A minibinder against an ester cyclase

The starting design is a helical minibinder of 67 residues, modelled against an ester cyclase from Gammaproteobacteria.

Target: MPTNEEIVREACHVIWTEGQTDKVADYYAEDFQADYPMTNWGEGLEGVRNLAKEVRIGLPDYREEIKLLLDSGDYIIVELLIHGTHTGPLGNMPPTGKAVSFRDVTILKLRNGKIIEQRGLSDHLSLFQQLGVTAIPPAS

Starting binder: GKKRFRKFWNAEALKFLFKVQYPEADDDEIDEFIDALEDADGDSEEAQEIMENFSEKMAEKRRRRRQ

Here is the predicted structure of the unmutated complex.
Amino acid sequence: MPTNEEIVREACHVIWTEGQTDKVADYYAEDFQADYPMTNWGEGLEGVRNLAKEVRIGLPDYREEIKLLLDSGDYIIVELLIHGTHTGPLGNMPPTGKAVSFRDVTILKLRNGKIIEQRGLSDHLSLFQQLGVTAIPPAS
Amino acid sequence: GKKRFRKFWNAEALKFLFKVQYPEADDDEIDEFIDALEDADGDSEEAQEIMENFSEKMAEKRRRRRQ
């Protein structure tokens, strides 16, 4: 039986890095809920599938690098560095051709071997600045 | 209404991000700009033209404020 840490690492790889969106139900519960202030996760499993597809439309080489993972029983805390090249439309942003990387810090709650809740923050301002739409140069 | 192409950023996030990038824009200008990008519906050439036109308009506003 996989640990909660193993489930989260596998979801990060299979769903988000490899883009196997047909396998979302293997990792996420039917009653899954997300709480991100700026990212549109939609509703339930279909929301996860749609978001994973949307990020790969904009960033076909989208991948997640785990920088830190803390196992706190039912809660797994992850710091991700997300990578991609903006060669397709990302939401309303037409492709810029820019290689980007940005952080996401997220807390996942699991129950019965499934992710039931995910709350977090992505560095959307850094992402937006790297896409080259700025009156002020990016800090990097 | 039809589904919008705010599928990655939620509705308020996109407006906030563009207001940070273009502080000279008022709320109506940002709303119209975002609506135009949504209406382009993935047409990259149309969306690029919309982005370039808005960027130039905002640069002109920025220049006038400094004078």

A binder loop runs along target Met38 to Asn40, making backbone hydrogen bonds and setting Phe8 and Trp9 among hydrophobic side chains. The binder's first helix lies against target Met38, Leu125 and Phe128, and its third reaches target Met93 to Pro95. All structures and binding effects here are computed, not measured, and may be mistaken. Each round mutates the incumbent, the best binder so far.

Can a smaller hydrophobe replace the binder's tryptophan, as in p.Trp9Leu? Trp9 sits among target Leu90, Met93, Leu127 and Phe128 and hydrogen-bonds to His124. The variant comes out behind in the prediction, with no reliable placement on the target. Leucine probably cannot fill the space of the broad indole ring.

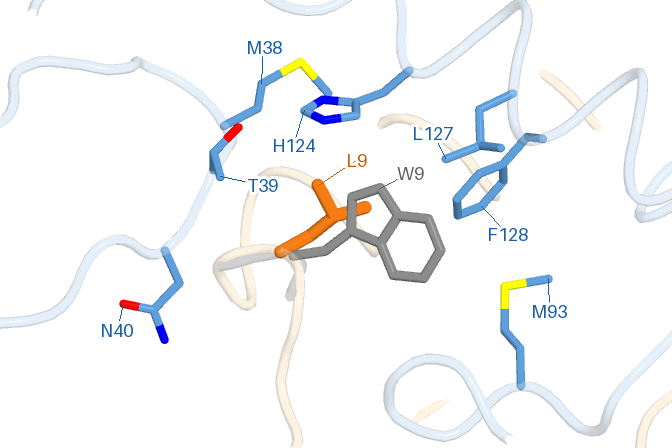
Mutation p.Trp9Leu near target Met93, His124 and Phe128, with the old side chain gray, the new one orange and target residues blue. Dashes in these pictures mark polar contacts in a single prediction; a bond that most other predictions lack is treated as absent in the text.

What about p.Lys7Tyr, at a loop lysine resting against target Glu54? The prediction comes out level, and the incumbent stays. Tyrosine lies against target Asn40 and Asn92 instead, apparently trading one surface contact for another.

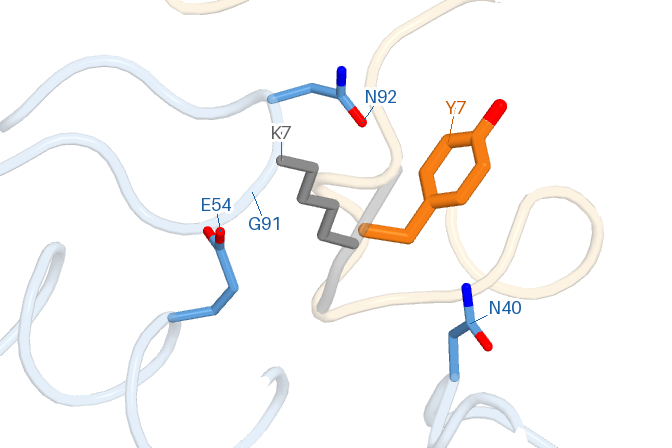
Mutation p.Lys7Tyr with target Asn40, Glu54 and Asn92.

What happens with p.Phe5Gln and p.Leu37His, in the loop and second helix, where both old residues graze target Asn92? Again the prediction is a draw, so neither is kept. The binder shifts, and its His37 hydrogen-bonds to the backbone of target Ile136 and meets Pro137 and Pro138, while Gln5 finds no lasting partner. Binder Phe8 and Trp9 lose contacts with target His124, which may offset the gains.

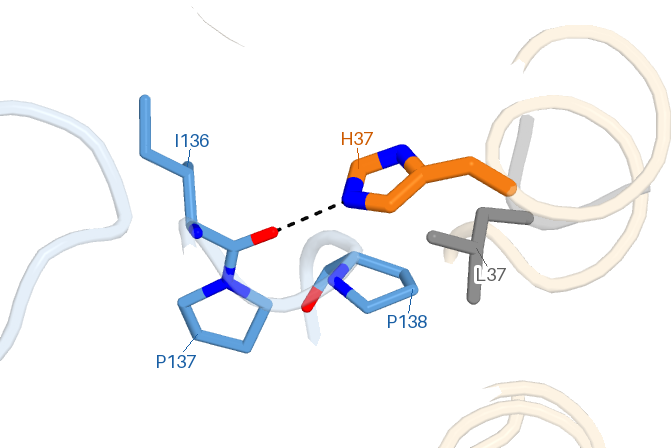
Mutation p.Leu37His by target Ile136, Pro137 and Pro138, with the old binder laid onto the new pose.

How do p.Glu38Asp and p.Ser55Gln fare together? Glu38, in the second helix, brushes target Asn92, and Ser55, in the third, has no regular partner. The pair comes out ahead in the prediction and becomes the incumbent. Binder Asp38 still brushes Asn92, while the longer Gln55 just reaches target Gly132, Val133 and Ala135. Such light contacts explain little, and neither mutation can claim the credit alone.

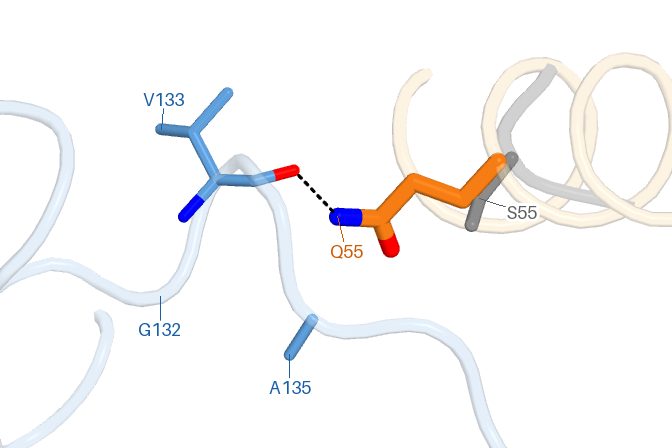
Mutation p.Ser55Gln with target Gly132, Val133 and Ala135.

Now what of p.Arg6Asn, p.Ala47Tyr and p.Gln48Val? Loop residue Arg6 skims target Glu54 and Gly91; in the third helix, Ala47 rests on target Pro94 and Gln48 grazes Pro94 and Pro95. This trio comes out far behind in the prediction, without a convincing pose. Tyrosine might crowd the proline, but the three effects cannot be separated.

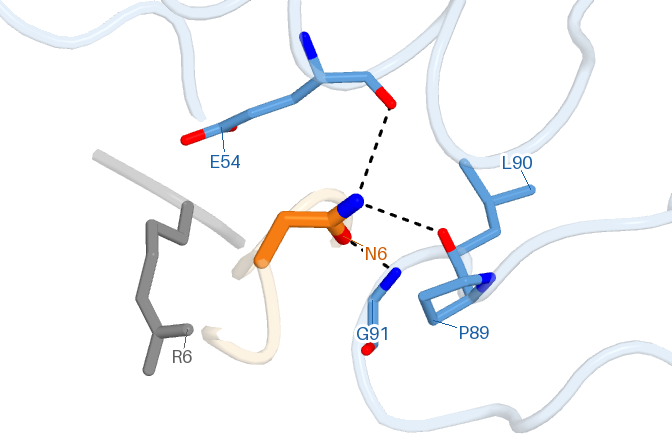
Mutation p.Arg6Asn with target Glu54 and Gly91.

What does p.Asn10Lys do where the binder's loop hydrogen-bonds to the backbones of target Pro37 and Met38? Lysine comes out ahead in the prediction and is carried forward. It keeps the backbone pairing with Met38, bonds to the backbone of target Tyr36 instead of Pro37, and extends its packing to Thr39 and Asn40. Its length probably lets it lie along this loop while offering an amine to a carbonyl.

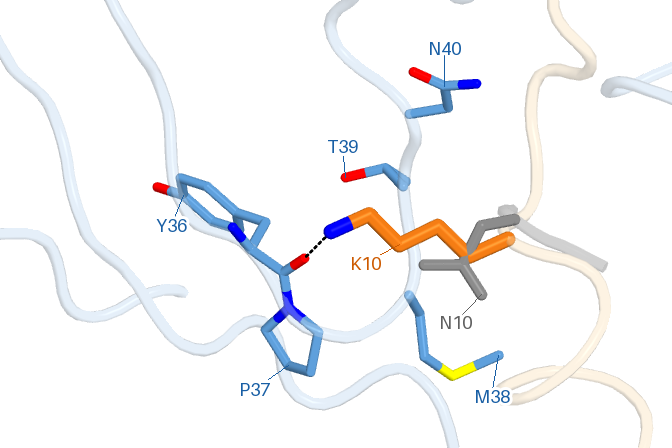
Mutation p.Asn10Lys along target Tyr36 to Asn40.

What follows from p.Leu14Val, p.Ile34Ala and p.Asp38Tyr? In the incumbent, first-helix Leu14 contacts target Met93 and Phe128; in the second helix, Ile34 grazes target Asn92 and Asp38 now hydrogen-bonds to it. The prediction puts the variant far behind, with no dependable pose. Shrinking two hydrophobes and replacing a polar partner with a bulky ring could each contribute.

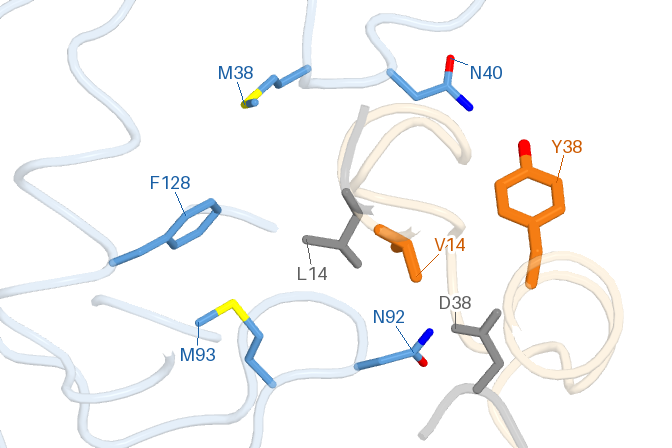
Mutations p.Leu14Val and p.Asp38Tyr near target Asn92, Met93 and Phe128.

What is a hydroxyl worth, as in p.Tyr22Phe? Just past the first helix, Tyr22 hydrogen-bonds to the backbone of target Val133 and lies against Thr134 and Ala135. Phenylalanine comes out ahead in the prediction and joins the incumbent. It packs against all three, and binder Leu17 and Val20 pick up contact with target Leu125. A plain ring may settle better on this largely nonpolar stretch.

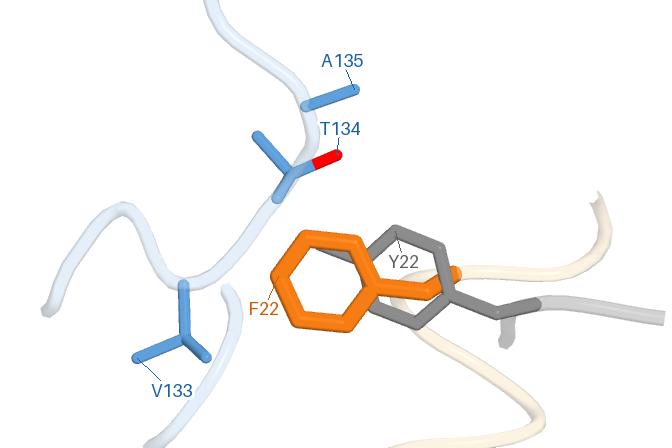
Mutation p.Tyr22Phe with target Val133, Thr134 and Ala135.

And p.Leu14Thr, where the leucine now leans on target Phe128? It comes out far behind in the prediction. Threonine only brushes target Asn92, and the binder's third helix loses contacts with target Ala135 and Ile136. Like the earlier valine, threonine is short and branched next to the backbone, which may limit reach and strain the helix.

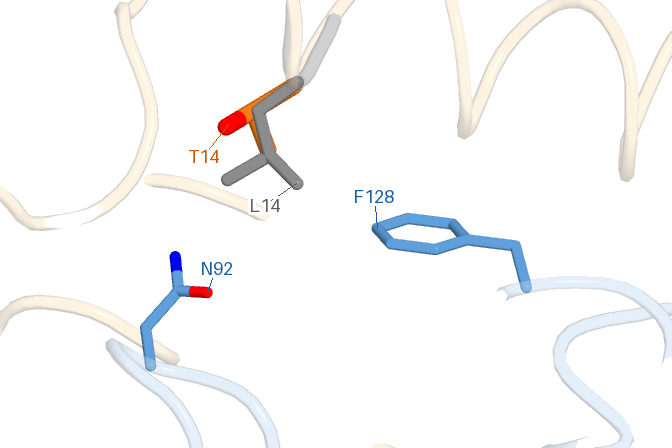
Mutation p.Leu14Thr with target Asn92 and Phe128.

How does the first helix take p.Gln21Leu? Gln21 contacts target Phe128, Gln129 and Val133, bonding to Val133's backbone through its side chain and to Thr134 through its own backbone. In the prediction the variant comes out far behind, and its placement is uncertain. Leucine cannot make the side-chain bond, which may matter in this particular binder.

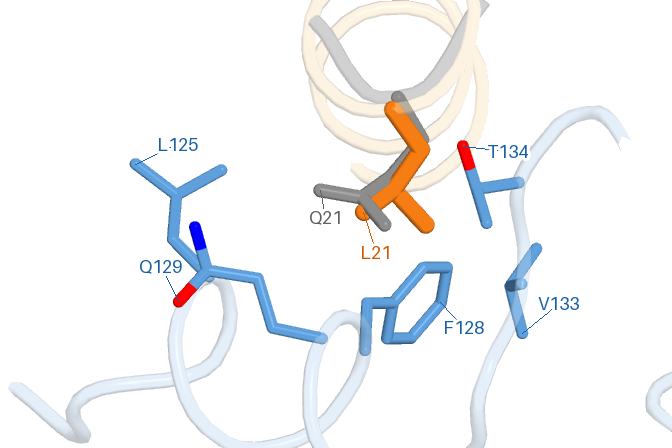
Mutation p.Gln21Leu by target Phe128, Gln129 and Val133, with the variant laid onto the earlier design's pose.

What about p.Lys7Thr with p.Ala13Gln? The backbone of Lys7 bonds to target Asn40, and first-helix Ala13 sits against target Met38. Together they come out far behind in the prediction. Binder Thr7 only skims Asn40, Gly91 and Asn92, while Gln13 stays on Met38, and binder Val20 leaves target Leu125. Either mutation could be responsible.

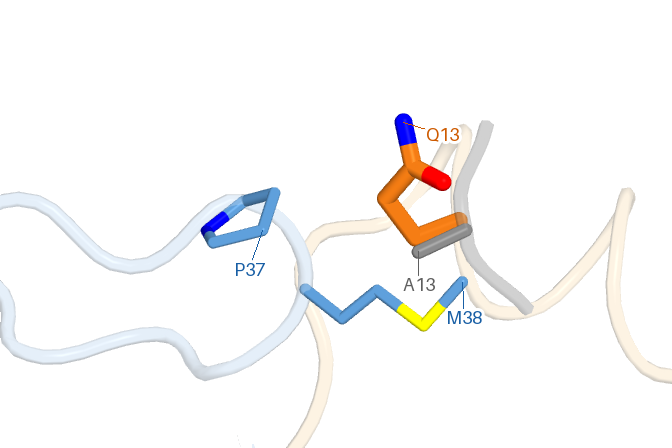
Mutation p.Ala13Gln with target Pro37 and Met38.

Does p.Gln21Leu behave differently alongside p.Arg6Ser and p.Ser44Asp? Gln21 has the contacts just described, Arg6 grazes target Asn50, and third-helix Ser44 has no steady partner. This combination also lands far behind in the prediction, with no trustworthy pose. These two companions evidently do not compensate for the leucine.

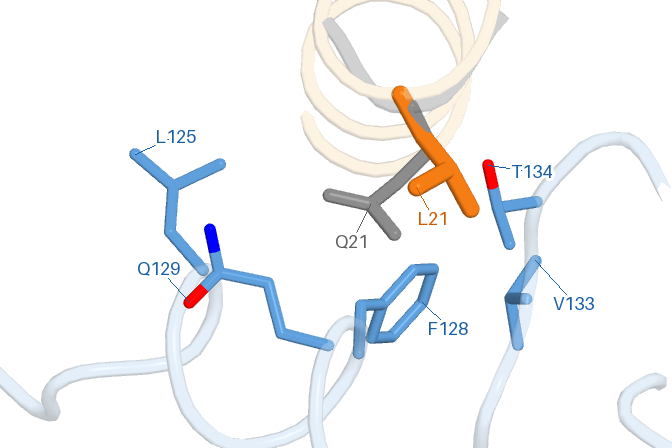
Mutation p.Gln21Leu by target Phe128, Val133 and Thr134, with the variant laid onto the earlier design's pose.

What does p.Ala13Gln do alone, at its seat on target Met38? It comes out far behind in the prediction. Glutamine touches target Pro37 as well, but binder Val20 loses target Leu125, and binder Gln21 loses Phe128 and Val133. The larger side chain probably props the helix away from the target, and could account for the earlier pair's result.

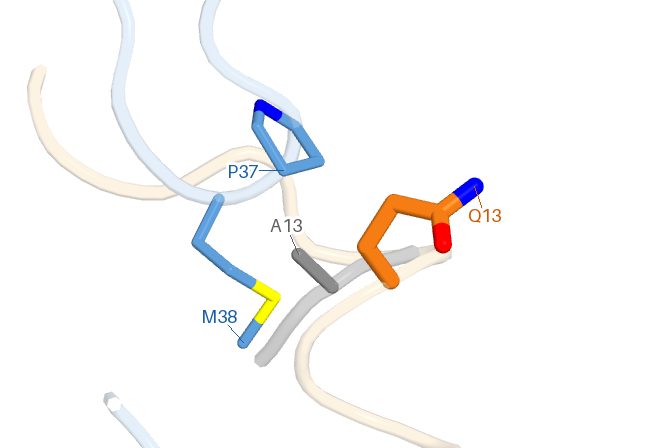
Mutation p.Ala13Gln beside target Pro37 and Met38.

Does p.Asp41Glu matter, in a binder loop position with no consistent target contact? The prediction places it behind. Glutamate finds no partner either. Binder Arg6 gains a salt bridge to target Glu54, while binder Gln21 and Gln48 lose hydrogen bonds to target Thr134 and Pro95. The effect looks indirect, and the contacts leave its cause unclear.

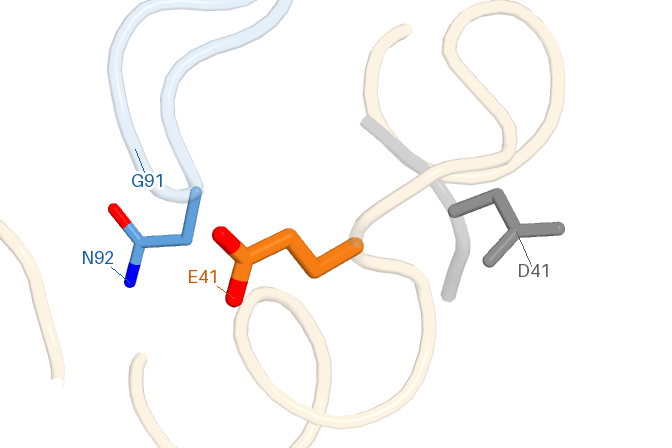
Mutation p.Asp41Glu near target Gly91 and Asn92.

What comes of combining p.Leu14Gln, p.Gln21Leu and p.Ala47Gly? Leu14 leans on target Phe128, Gln21 holds the stretch from Phe128 to Thr134, and Ala47 rests on target Pro94. The trio comes out ahead in the prediction and takes over as incumbent. Binder Gln14 hydrogen-bonds to target Asn92, Leu21 packs against Leu125, Phe128 and Val133, and Gly47 just grazes Pro94. The first helix may have exchanged one polar anchor for another, letting leucine use the hydrophobic patch. No mutation earns separate credit, but the value of Leu21 evidently depends on its company.

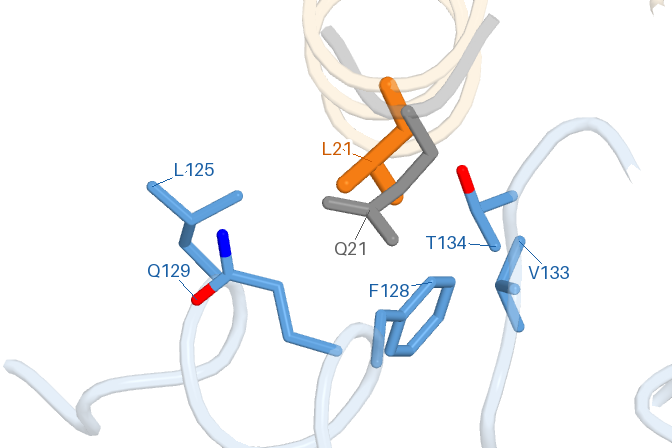
Mutation p.Gln21Leu with target Leu125, Phe128 and Val133.

How about p.Lys7Arg, where the binder's backbone bonds to target Asn40? It comes out even in the prediction and is not adopted. The bond persists, as one might expect with a similarly long, positive side chain. Binder Arg6 gains a salt bridge to target Glu54, without evident benefit.

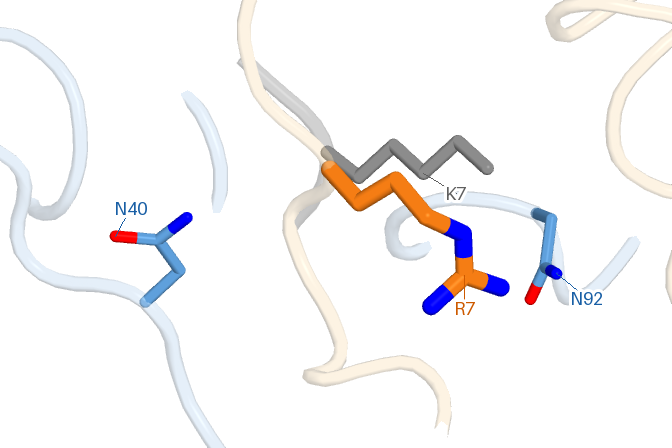
Mutation p.Lys7Arg with target Asn40 and Asn92.

What if p.Lys7Glu, p.Ile34Thr and p.Glu56Arg arrive together? Lys7 has its backbone bond to target Asn40, Ile34 grazes target Asn92, and third-helix Glu56 has no regular partner. The variant comes out far behind in the prediction, with no credible pose. Two charge reversals and a lost hydrophobe leave the cause unresolved.

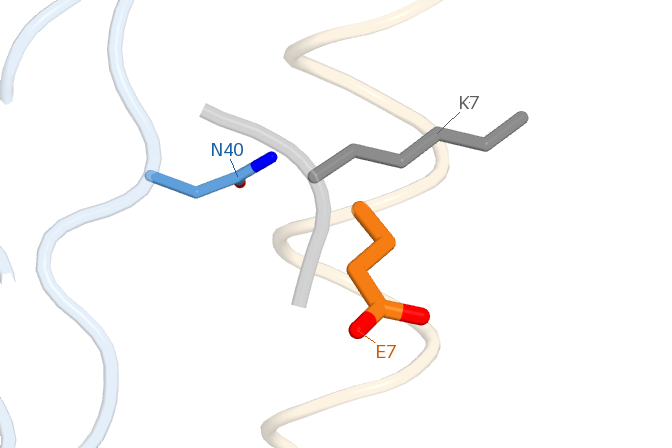
Mutation p.Lys7Glu by target Asn40, with the variant laid onto the earlier design's pose.

And p.Lys7Thr with p.Glu56Lys, again replacing the Asn40-bonded lysine and the unpartnered glutamate? The prediction puts this pair behind. Binder Thr7 keeps the backbone bond and Lys56 reaches target Pro138, but binder Arg6, Phe8 and Trp9 lose contacts with target Gly42, Gly91 and Met38, respectively. The loop may be seated less well.

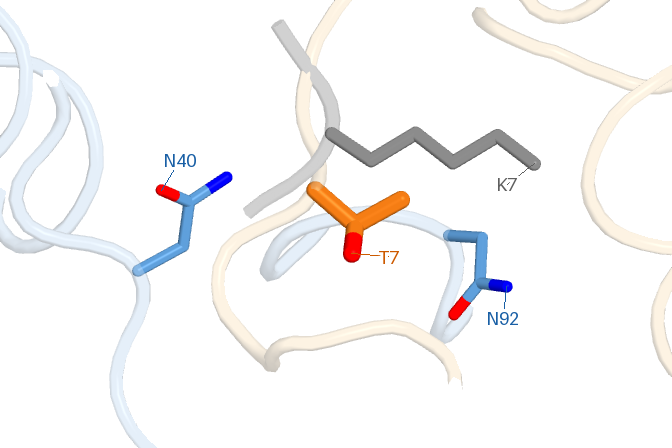
Mutation p.Lys7Thr with target Asn40 and Asn92.

What does p.Lys7Thr do by itself to that backbone contact with target Asn40? It too comes out behind in the prediction. Threonine now bonds to Asn40 through its side chain, while binder Arg6 loses target Asn40 and Gly42, and binder Phe8 loses target Glu54. Since tyrosine and arginine were tolerated, the likely trouble is threonine's branched shape rather than the missing charge.

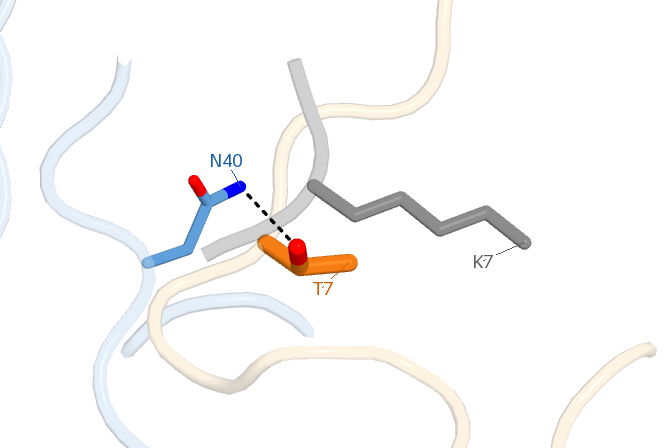
Mutation p.Lys7Thr with target Asn40.

The best design overall carries p.Asn10Lys, p.Leu14Gln, p.Gln21Leu, p.Tyr22Phe, p.Glu38Asp, p.Ala47Gly and p.Ser55Gln. It comes out far ahead of the start in the prediction, with a confidently modelled interface.

Final binder: GKKRFRKFWKAEAQKFLFKVLFPEADDDEIDEFIDALDDADGDSEEGQEIMENFQEKMAEKRRRRRQ

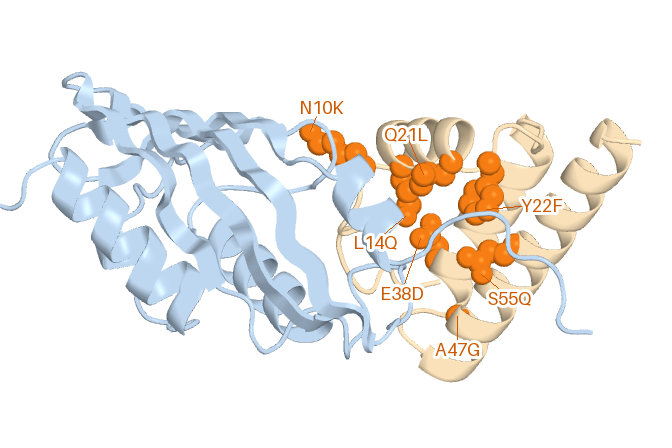
The final complex, with the target pale blue, the binder pale orange and side chains that differ from the start as orange spheres.

What, then, does this target want? The predictions favor a binder loop that pairs its backbone with target Met38 and Asn40, with a long lysine at binder position 10 and aromatic rings at 8 and 9. Phe8, never varied, lies among target Leu51, Val55 and Leu90, while Trp9 appears to need its bulk against Met93, His124 and Phe128.

Along the first helix, the predictions favor a small alanine at 13, facing target Met38, and phenylalanine at 22, against target Val133 to Ala135. The unvaried Leu17, Phe18 and Met51 of the binder add hydrophobic packing around target Met93, Phe128 and Val133. Leucine at binder position 21 is favored only in the company of Gln14 and Gly47. Polar side chains fit the rim in the model, with binder Gln14 and Asp38 bonding to target Asn92, and binder Gln48 and Gln55 to the target's backbone.

The predictions argue against shrinking binder Trp9, enlarging Ala13, placing threonine at 7 or 14, and assuming that a residue without target contacts, such as Asp41, is free to change.